Mutations in a nanobody modeled against a bacterial PilZ domain protein

The target is a bacterial PilZ domain protein, from a family known for sensing the messenger cyclic di-GMP. The site considered here spans several β-strands, their adjoining loops and the N-terminal segment. All structures are computed, and every verdict on binding is a prediction from scoring a modeled interface, not a measurement.

Target sequence: MVEKRKTGRSKKRLSLRFGTDTPSRLAFTEDVSPRGLFIKTTNLCPPGTLIQIELELPDSEPVFLEGMVRWSKKVPPQVIHLVRKSGMGIKITQFIAGEERYRRFIDELRRTP

Starting nanobody sequence: DVQLVESGGGLVQPGGSLRLSCAASGDTFSNYDMGWYRQAPGKQRELVATIFHEGSTYYADSVKGRFTISRDNAKNTVYLQMNSLRPEDTAVYYCNAEPAFSRIFEIEYWGQGTLVTVSS

Structure prediction before any mutation:
């Protein structure tokens, strides 16, 4: 029997910095999950790019992680009912620091209606 | 929905090789990013390798140069070729599928896992 899980996606705006070498560019998340982020930004990286992220959590030390850009595009206006904002879907590939803090934060978001 | 079945685990000596397979059924396979995770006793599940829907790959530093992930969309199967195996590679290996074109990661699928033991 295979295991199916909802990812626990949560709509949450968190401040962050990102970059290919050092996390220098400011942006915000729109959605967070245990293994991914959606970053709102006009500073798009192409899919397959590894980026370094310093993510701010409320009332705790930041999380440092590496992610790979899965997709980055401005959604065309023709699909306005699906259009959100320019940004990048990120798969978290590695935690540099703060993995436990991130996991606890995500778990709390999923339990809080 | 997607169902995942891993196979290919077993007992192997250090320096040996093993090939894991993960067969996917249900939805369109090519619309998913596929990955392998592993979990050793007493440790958290960790990402080993990912092959994205567009074909790019990621490998954890601990397996780079030794492991190769690949996919065969016609057979709805993802593979993990593991070479130069070490005792620290001992773990249960899980196949994972995530929808590639979701704006966010809303749903993910996991297989049941297949045990790999590297021991003399």
């Amino acid at each position: 029997m295979v295991e199916k899980r909802k990812t626990g996606r949560s709509k949450k705006r968190l401040s962050l910095r990102f970059g290919t070498d050092t996390p220098s560019r400011l942006a915000f998340t729109e959605d967070v999950s245990p293994r991914g982020l959606f970053i709102k930004t006009t500073n798009l990286c192409p899919p397959g790019t590894l980026i370094q992220i310093e993510l701010e959590l409320p009332d705790s030390e930041p999380v440092f992680l590496e992610g790979m850009v899965r997709w980055s595009k401005k959604v065309p206006p023709q699909v306005i009912h699906l259009v959100r904002k320019s940004g990048m879907g990120i798969k978290i590939t590695q935690f540099i620091a703060g993995e436990e803090r991130y996991r606890r934060f995500i778990d709390e978001l999923r339990r809080t209606p | 929905d997607v169902q995942l079945v891993e196979s290919g685990g077993g007992l192997v000596q250090p320096g040996g090789s093993l090939r894991l397979s993960c067969a996917a059924s249900g939805d369109t396979f090519s619309n998913y990013d596929m990955g392998w995770y592993r979990q050793a006793p007493g440790k958290q599940r960790e990402l080993v390798a990912t092959i994205f829907h567009e074909g790019s790959t990621y490998y954890a530093d601990s397996v780079k140069g030794r492991f190769t992930i690949s996919r065969d969309n016609a057979k709805n199967t993802v593979y993990l070729q593991m070479n130069s195996l070490r005792p620290e590679d001992t773990a249960v290996y899980y196949c994972n599928a995530e929808p590639a074109f979701s704006r966010i990661f809303e749903i993910e699928y996991w297989g049941q896992g297949t045990l790999v033991t590297v021991s003399s």

Residues are numbered sequentially along each chain, without an antibody numbering scheme, and belong to the nanobody unless assigned to the target. Each candidate is compared with the parent sequence, meaning the best design so far. The first parent is the starting nanobody, which cannot be placed reliably on the target.

The first candidate combines Thr50→Tyr in CDR2 with Tyr109→Asp in CDR3 and is inferior by the score. One mutation adds an aromatic ring and the other trades a ring for a charge. Neither design has a dependable binding geometry, so contacts cannot explain the difference.

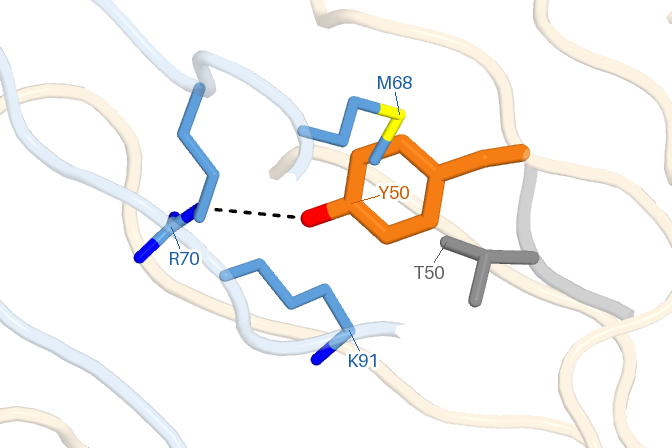
Thr50→Tyr near target Met68, Arg70 and Lys91, with the old side chain in gray, the new one in orange and target residues in blue. Dashes in these pictures mark polar contacts in a single prediction; some don't hold up in repeat predictions, and the text doesn't count them.

With Asn96→Ile and Glu98→Arg, both in CDR3, the score marks the candidate as inferior. The loop loses a polar amide and has one charge reversed, while its position on the target remains uncertain.

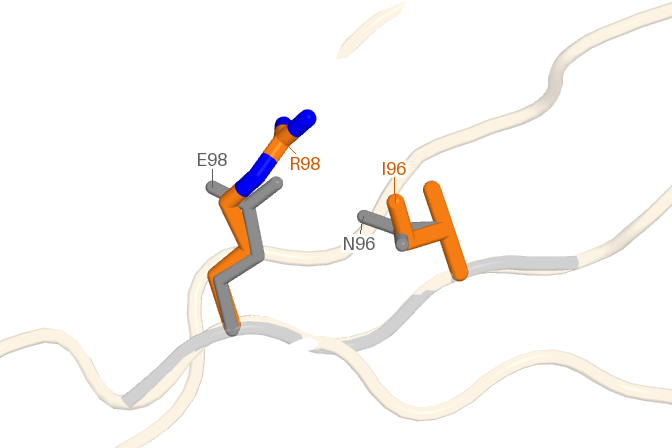
Glu98→Arg and Asn96→Ile, with the old binder laid onto the new pose and no target residue near enough to draw.

Tyr58→Asn in CDR2, paired with Glu98→Asp, is also inferior. Both side chains become shorter, but no trustworthy model shows what that costs.

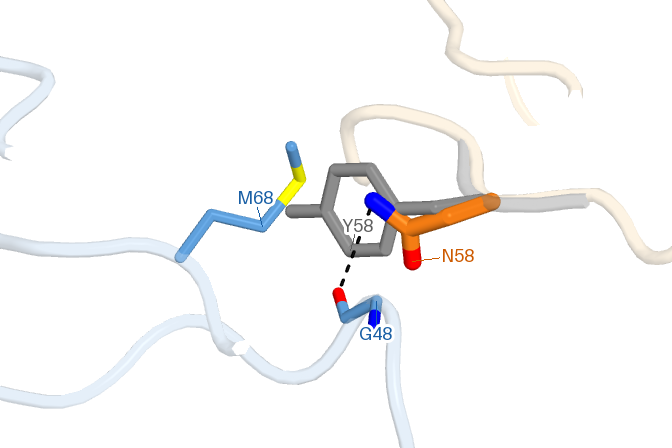
Tyr58→Asn near target Gly48 and Met68, with the old binder laid onto the new pose.

Phe101→Asp and Tyr109→Asn yield an inferior score. Two aromatic rings in CDR3 give way to small polar groups, leaving less surface to bury, although the placement is too doubtful to confirm this as the cause.

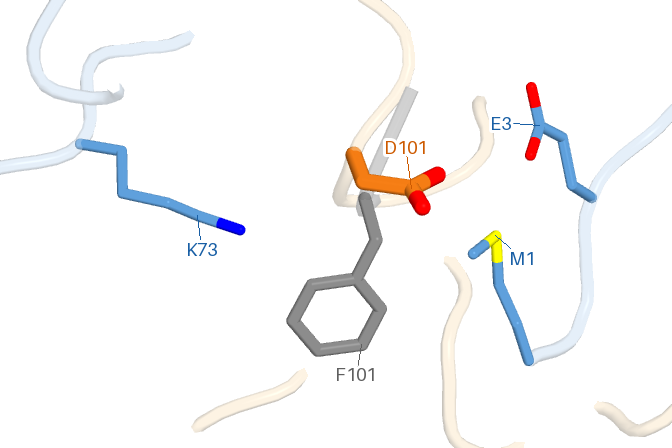
Phe101→Asp near target Met1, Glu3 and Lys73, with the old binder laid onto the new pose.

A candidate bearing Tyr58→Lys and Ser102→Tyr proves inferior to the parent sequence. CDR2 exchanges a ring for a flexible positive side chain and CDR3 gains bulk, with no credible interface emerging.

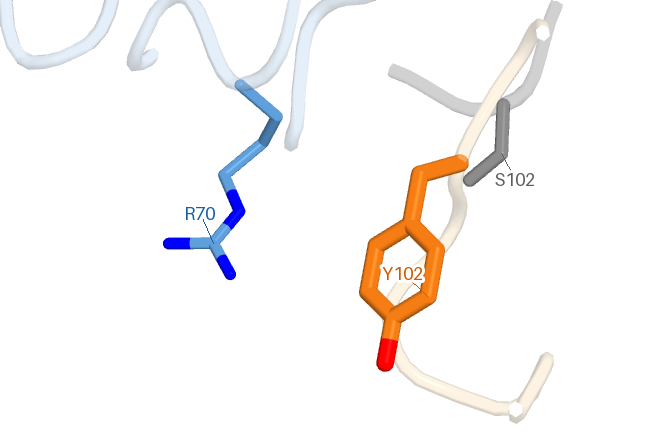
Ser102→Tyr near target Arg70, with the old binder laid onto the new pose.

For Ala100→Gln with Glu106→Gly, the result is inferior by the score. These mutations remove an acid from CDR3 and probably loosen its backbone, and the docking stays unresolved.

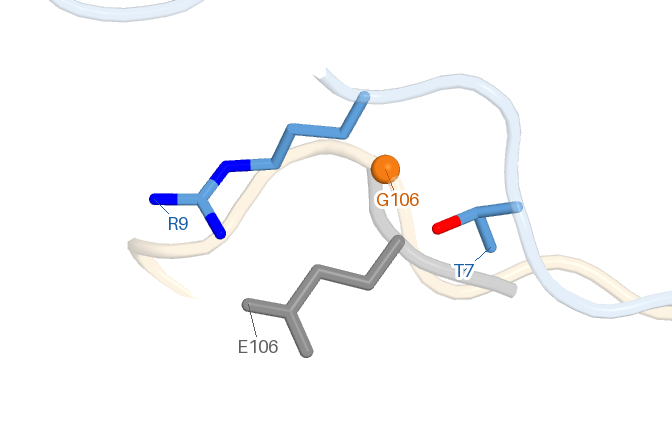
Glu106→Gly near target Thr7 and Arg9.

Ala100→Asp and Ile107→Gln together are inferior as well. Making these two CDR3 positions polar produces no contacts firm enough to interpret.

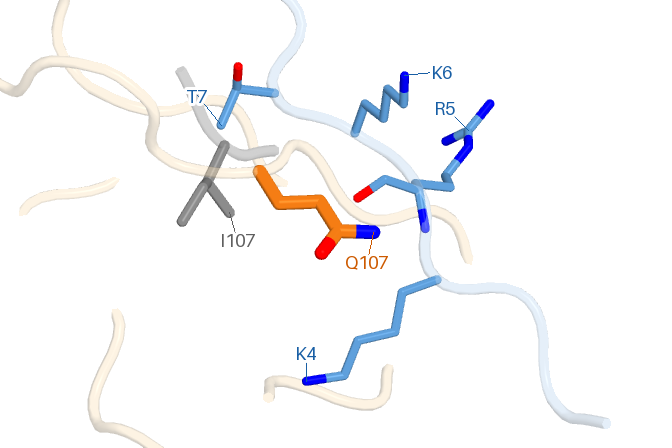
Ile107→Gln near target Lys4, Arg5, Lys6 and Thr7.

Introducing Glu98→Thr and Phe105→Thr gives an inferior candidate. Short, branched side chains replace an acid and a ring in CDR3, again without a settled pose. The starting sequence remains the parent.

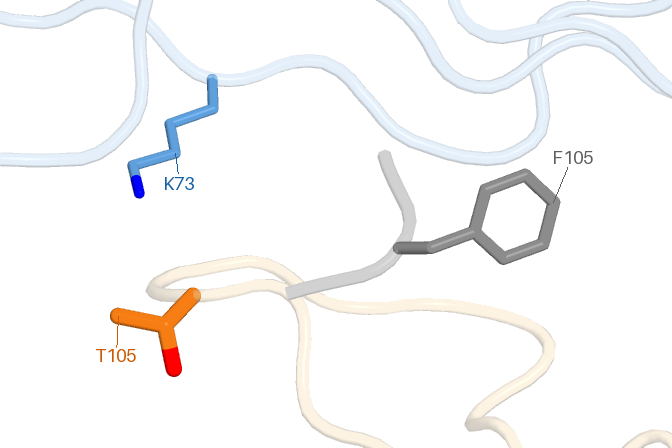
Phe105→Thr near target Lys73, with the old binder laid onto the new pose.

The pair Tyr58→Trp and Phe105→Gly is superior by the score, and the nanobody now takes up a well-defined position. Trp58 lies against target Leu50, Met68 and Thr93 and forms a hydrogen bond with target Glu66. An indole suits such a patch, offering a broad nonpolar face and a hydrogen-bond donor at its edge. Gly105 hydrogen-bonds through its backbone to target Thr7, an approach that losing the ring may ease. The two effects cannot be separated, and both mutations enter the parent sequence.

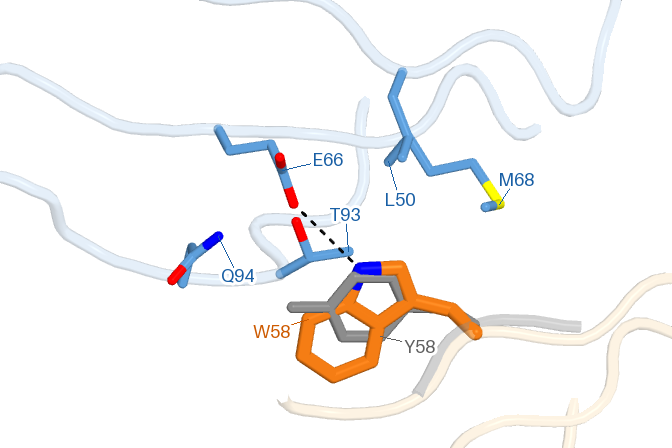
Tyr58→Trp among target Leu50, Glu66, Met68, Thr93 and Gln94.

Phe52→Tyr in CDR2 and Arg103→Asn in CDR3 make a candidate that is far inferior by the score, and the defined pose is lost. In the parent, Phe52 rests against target Met68, Arg70 and Lys91. The nanobody's Arg103 forms salt bridges with target Glu30 and Asp31 and lies along target Phe38, Trp71 and Arg9, despite sharing the last one's charge. Asparagine has neither the reach nor the charge for this role, which plausibly explains the loss, though the added hydroxyl at position 52 may contribute.

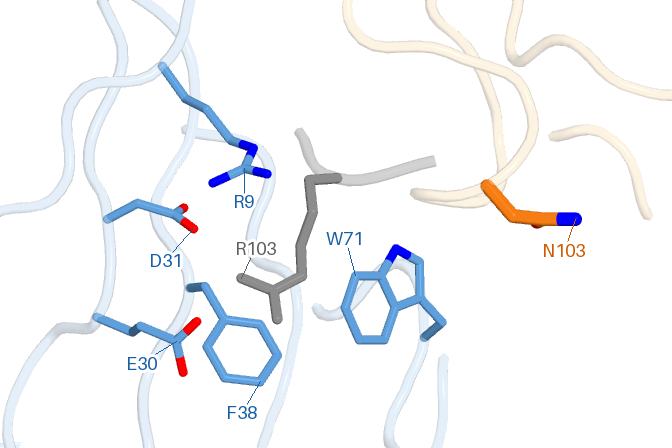
Arg103→Asn near target Arg9, Glu30, Asp31, Phe38 and Trp71, with the variant laid onto the earlier design's pose.

Ile104→Ala with Tyr109→Trp leaves the score essentially unchanged. Ile104 touches target Gly36, Arg70, Gly89 and Ile90. The smaller alanine keeps only the first of these, adding target Leu37 and a backbone hydrogen bond to target Ser33. Trp109 meets target Lys4 just as tyrosine does, while Glu98 and Phe101 gain contact with target Arg70 and Trp71, respectively. Losses and gains appear to balance, and the parent is kept.

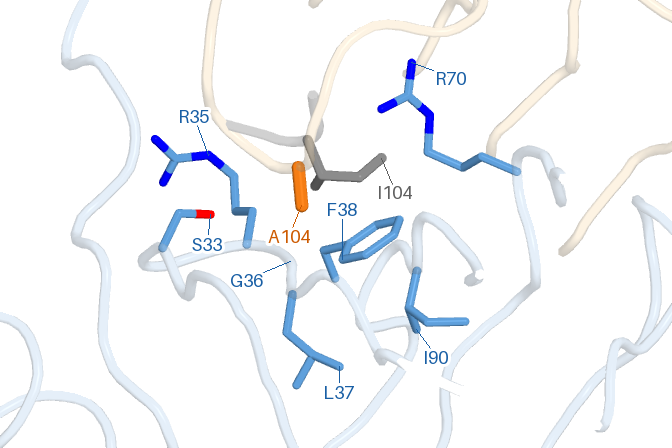
Ile104→Ala among target Ser33, Arg35, Gly36, Leu37, Phe38, Arg70 and Ile90.

The candidate carrying Phe52→Leu and Asn96→Glu is far superior by the score. Leu52 retains target Met68 and Arg70 and exchanges target Lys91 for Pro47. Whereas Asn96 only grazes that lysine, Glu96 forms a salt bridge with it. The smaller leucine may leave the lysine freer to meet its new partner, but neither mutation is tested alone. Glu54, Glu98 and Phe101 also gain contact with target Pro47, Arg70 and Trp71, respectively, while framework residues Asp1, Gln3 and Gln44 each lose an interaction. Both mutations are carried forward.

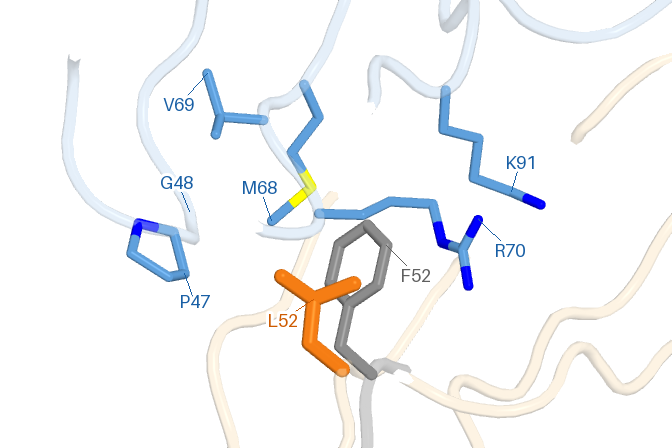
Phe52→Leu among target Pro47, Gly48, Met68, Val69, Arg70 and Lys91.

Asp33→Met in CDR1, together with Tyr109→Phe, is inferior by the score. Asp33 forms a salt bridge with target Arg70, whereas methionine can only lean against that arginine and target Lys91. Position 109 touches target Arg5 with either ring, so the missing charge is the likelier cause. Glu106 gains a salt bridge with target Arg9, but Glu98 and Trp110 lose their packing with target Arg70 and Arg35, respectively.

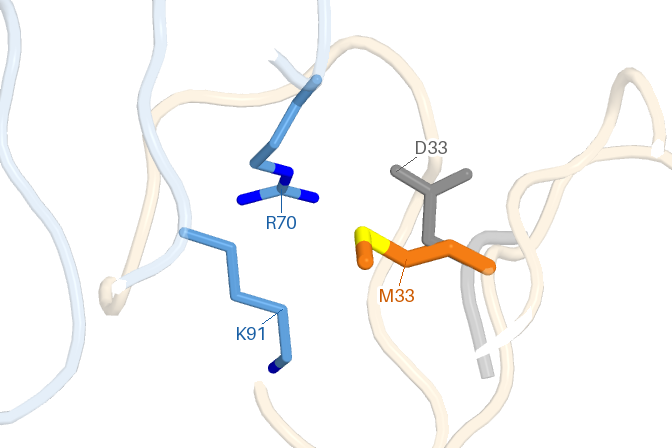
Asp33→Met beside target Arg70 and Lys91.

Two CDR3 mutations, Pro99→Glu and Ile104→Pro, produce a superior score. Glu99 keeps the backbone hydrogen bond that proline makes to target Arg70. Pro104 still covers target Gly36, Leu37 and Phe38 but no longer reaches target Gly89 and Ile90. Nearby, Ser102 gains hydrogen bonds to target Arg70 and the nanobody's Arg103 settles against target Asp31, although Glu98 loses a salt bridge with target Lys91. Because the new contacts arise at neighboring residues, the benefit may come from reshaping the loop as its rigid proline is relocated. This candidate becomes the parent sequence.

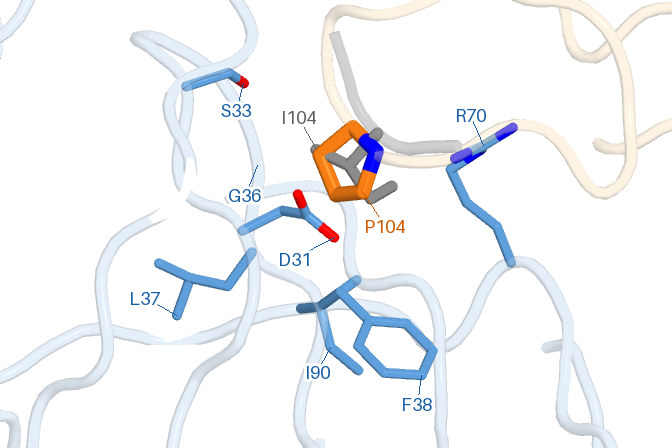
Ile104→Pro among target Asp31, Ser33, Gly36, Leu37, Phe38, Arg70 and Ile90.

With Asn31→Ser in CDR1 and Ile107→Glu in CDR3, the candidate is level with the parent. Position 31 makes no lasting contact in either form. Glu107 reaches target Lys4 and forms a salt bridge where isoleucine has no stable partner. However, the backbone hydrogen bond from Gly105 to target Gly8 disappears, as does the contact of Gln112 with target Met1, perhaps canceling the gain. Neither mutation is retained.

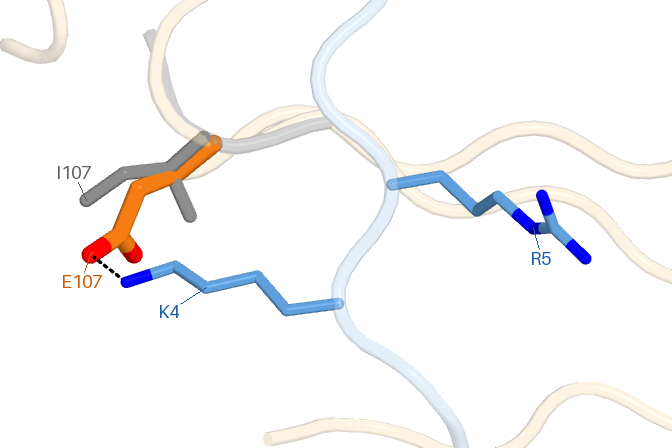
Ile107→Glu near target Lys4 and Arg5.

The CDR2 mutations Glu54→Arg and Ser56→Asn make little difference to the score. Position 54 rests on target Pro47 with either charge, as might be expected beside an uncharged partner. Ser56 only brushes target Pro47, Gly48 and Met68, while Asn56 sits against target Gly48, and Tyr109 loses touch with target Lys4. This edge of the interface seems tolerant, and the parent stands.

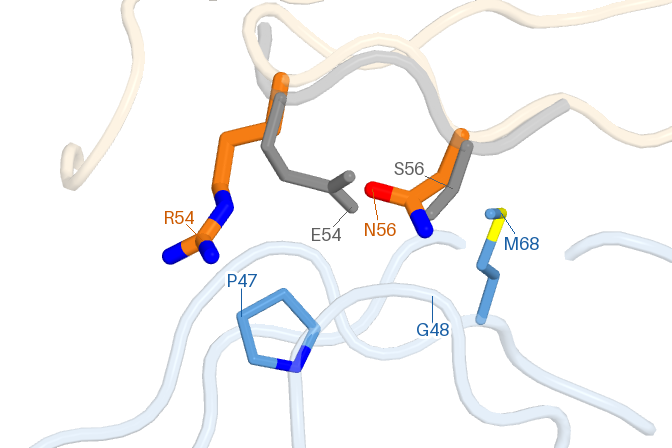
Ser56→Asn and Glu54→Arg near target Pro47, Gly48 and Met68.

Thr50→Asp combined with Glu98→Asp is far inferior, and the model no longer places the nanobody with confidence. In the parent, Thr50 lies against target Lys91, and Glu98 runs alongside target Arg70 and forms a salt bridge with it. Aspartate at 98 may be too short to do the same, and another acid at 50 may crowd a surface already bearing Asp33 and Glu96. Either way, added negative charge does not guarantee a better prediction near these basic residues.

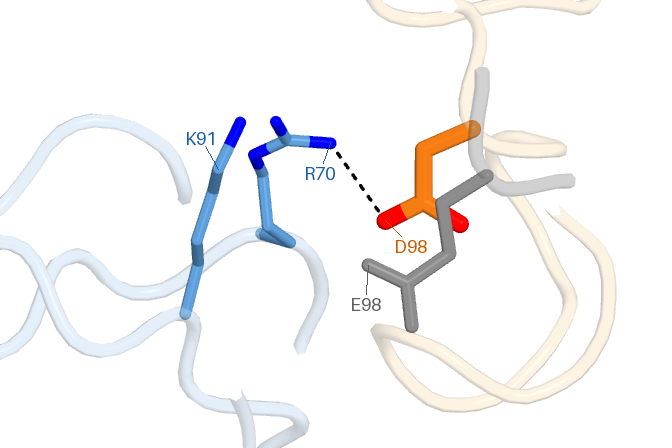
Glu98→Asp near target Arg70 and Lys91.

Leu52→Phe with Gly105→Pro is inferior by the score. The restored phenylalanine leaves target Pro47 for Lys91, and Glu96 loses its salt bridge to that lysine, which pairs with Glu98 instead. This fits the idea that the ring interferes with Glu96. Pro105, which lacks an amide hydrogen, replaces glycine's backbone bond to target Gly8 with one to target Thr7. Ala100 and Pro104 gain backbone hydrogen bonds, but Leu47 and Glu98 lose packing with target Thr93 and Arg70, respectively. Either mutation could be responsible, and both are dropped.

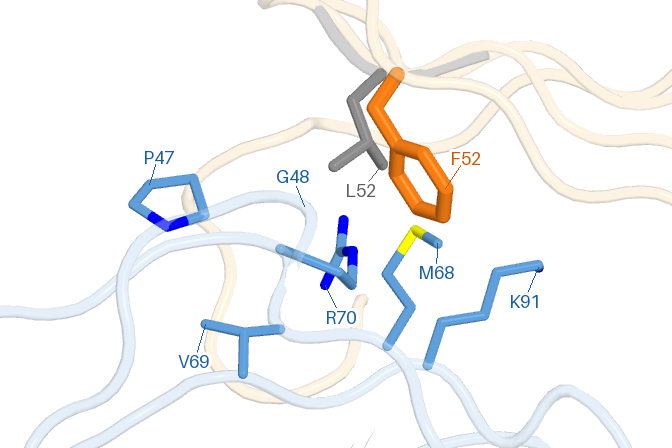
Leu52→Phe among target Pro47, Gly48, Met68, Val69, Arg70 and Lys91.

The best design overall carries Phe52→Leu, Tyr58→Trp, Asn96→Glu, Pro99→Glu, Ile104→Pro and Phe105→Gly. It is far superior to the starting nanobody by the score, and its interface is predicted with confidence.

Final nanobody sequence: DVQLVESGGGLVQPGGSLRLSCAASGDTFSNYDMGWYRQAPGKQRELVATILHEGSTWYADSVKGRFTISRDNAKNTVYLQMNSLRPEDTAVYYCEAEEAFSRPGEIEYWGQGTLVTVSS

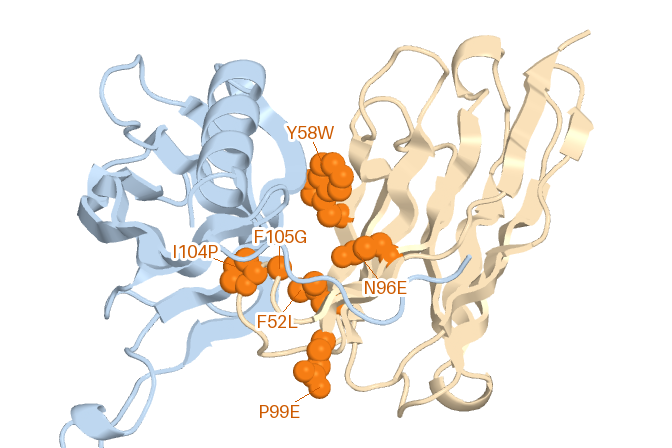
The whole final complex, with the target in pale blue, the nanobody in pale orange and side chains that differ from the start as orange spheres.

Although every mutation was assessed as part of a pair, the predictions favor a consistent arrangement. Target Arg70 and Lys91 call for well-placed acids, with Asp33 and Glu98 facing the arginine and Glu96 facing the lysine. Target Glu30 and Asp31, flanked by aromatic residues, suit the long, positive side chain of the nanobody's Arg103. Tryptophan at 58 covers the patch around target Leu50 and Met68, with a compact leucine at 52 nearby. In CDR3, Ser102 hydrogen-bonds to target Arg70, Pro104 fits over target Gly36 to Phe38, and Gly105 pairs with the backbone of the target's N-terminal segment. The framework adds contacts through Tyr37, Leu47 and Trp110, while positions 31, 54 and 56 appear permissive. The predictions argue against removing the charge at 33 or 103, shortening Glu98 while adding an acid at 50, and combining an aromatic ring at 52 with proline at 105.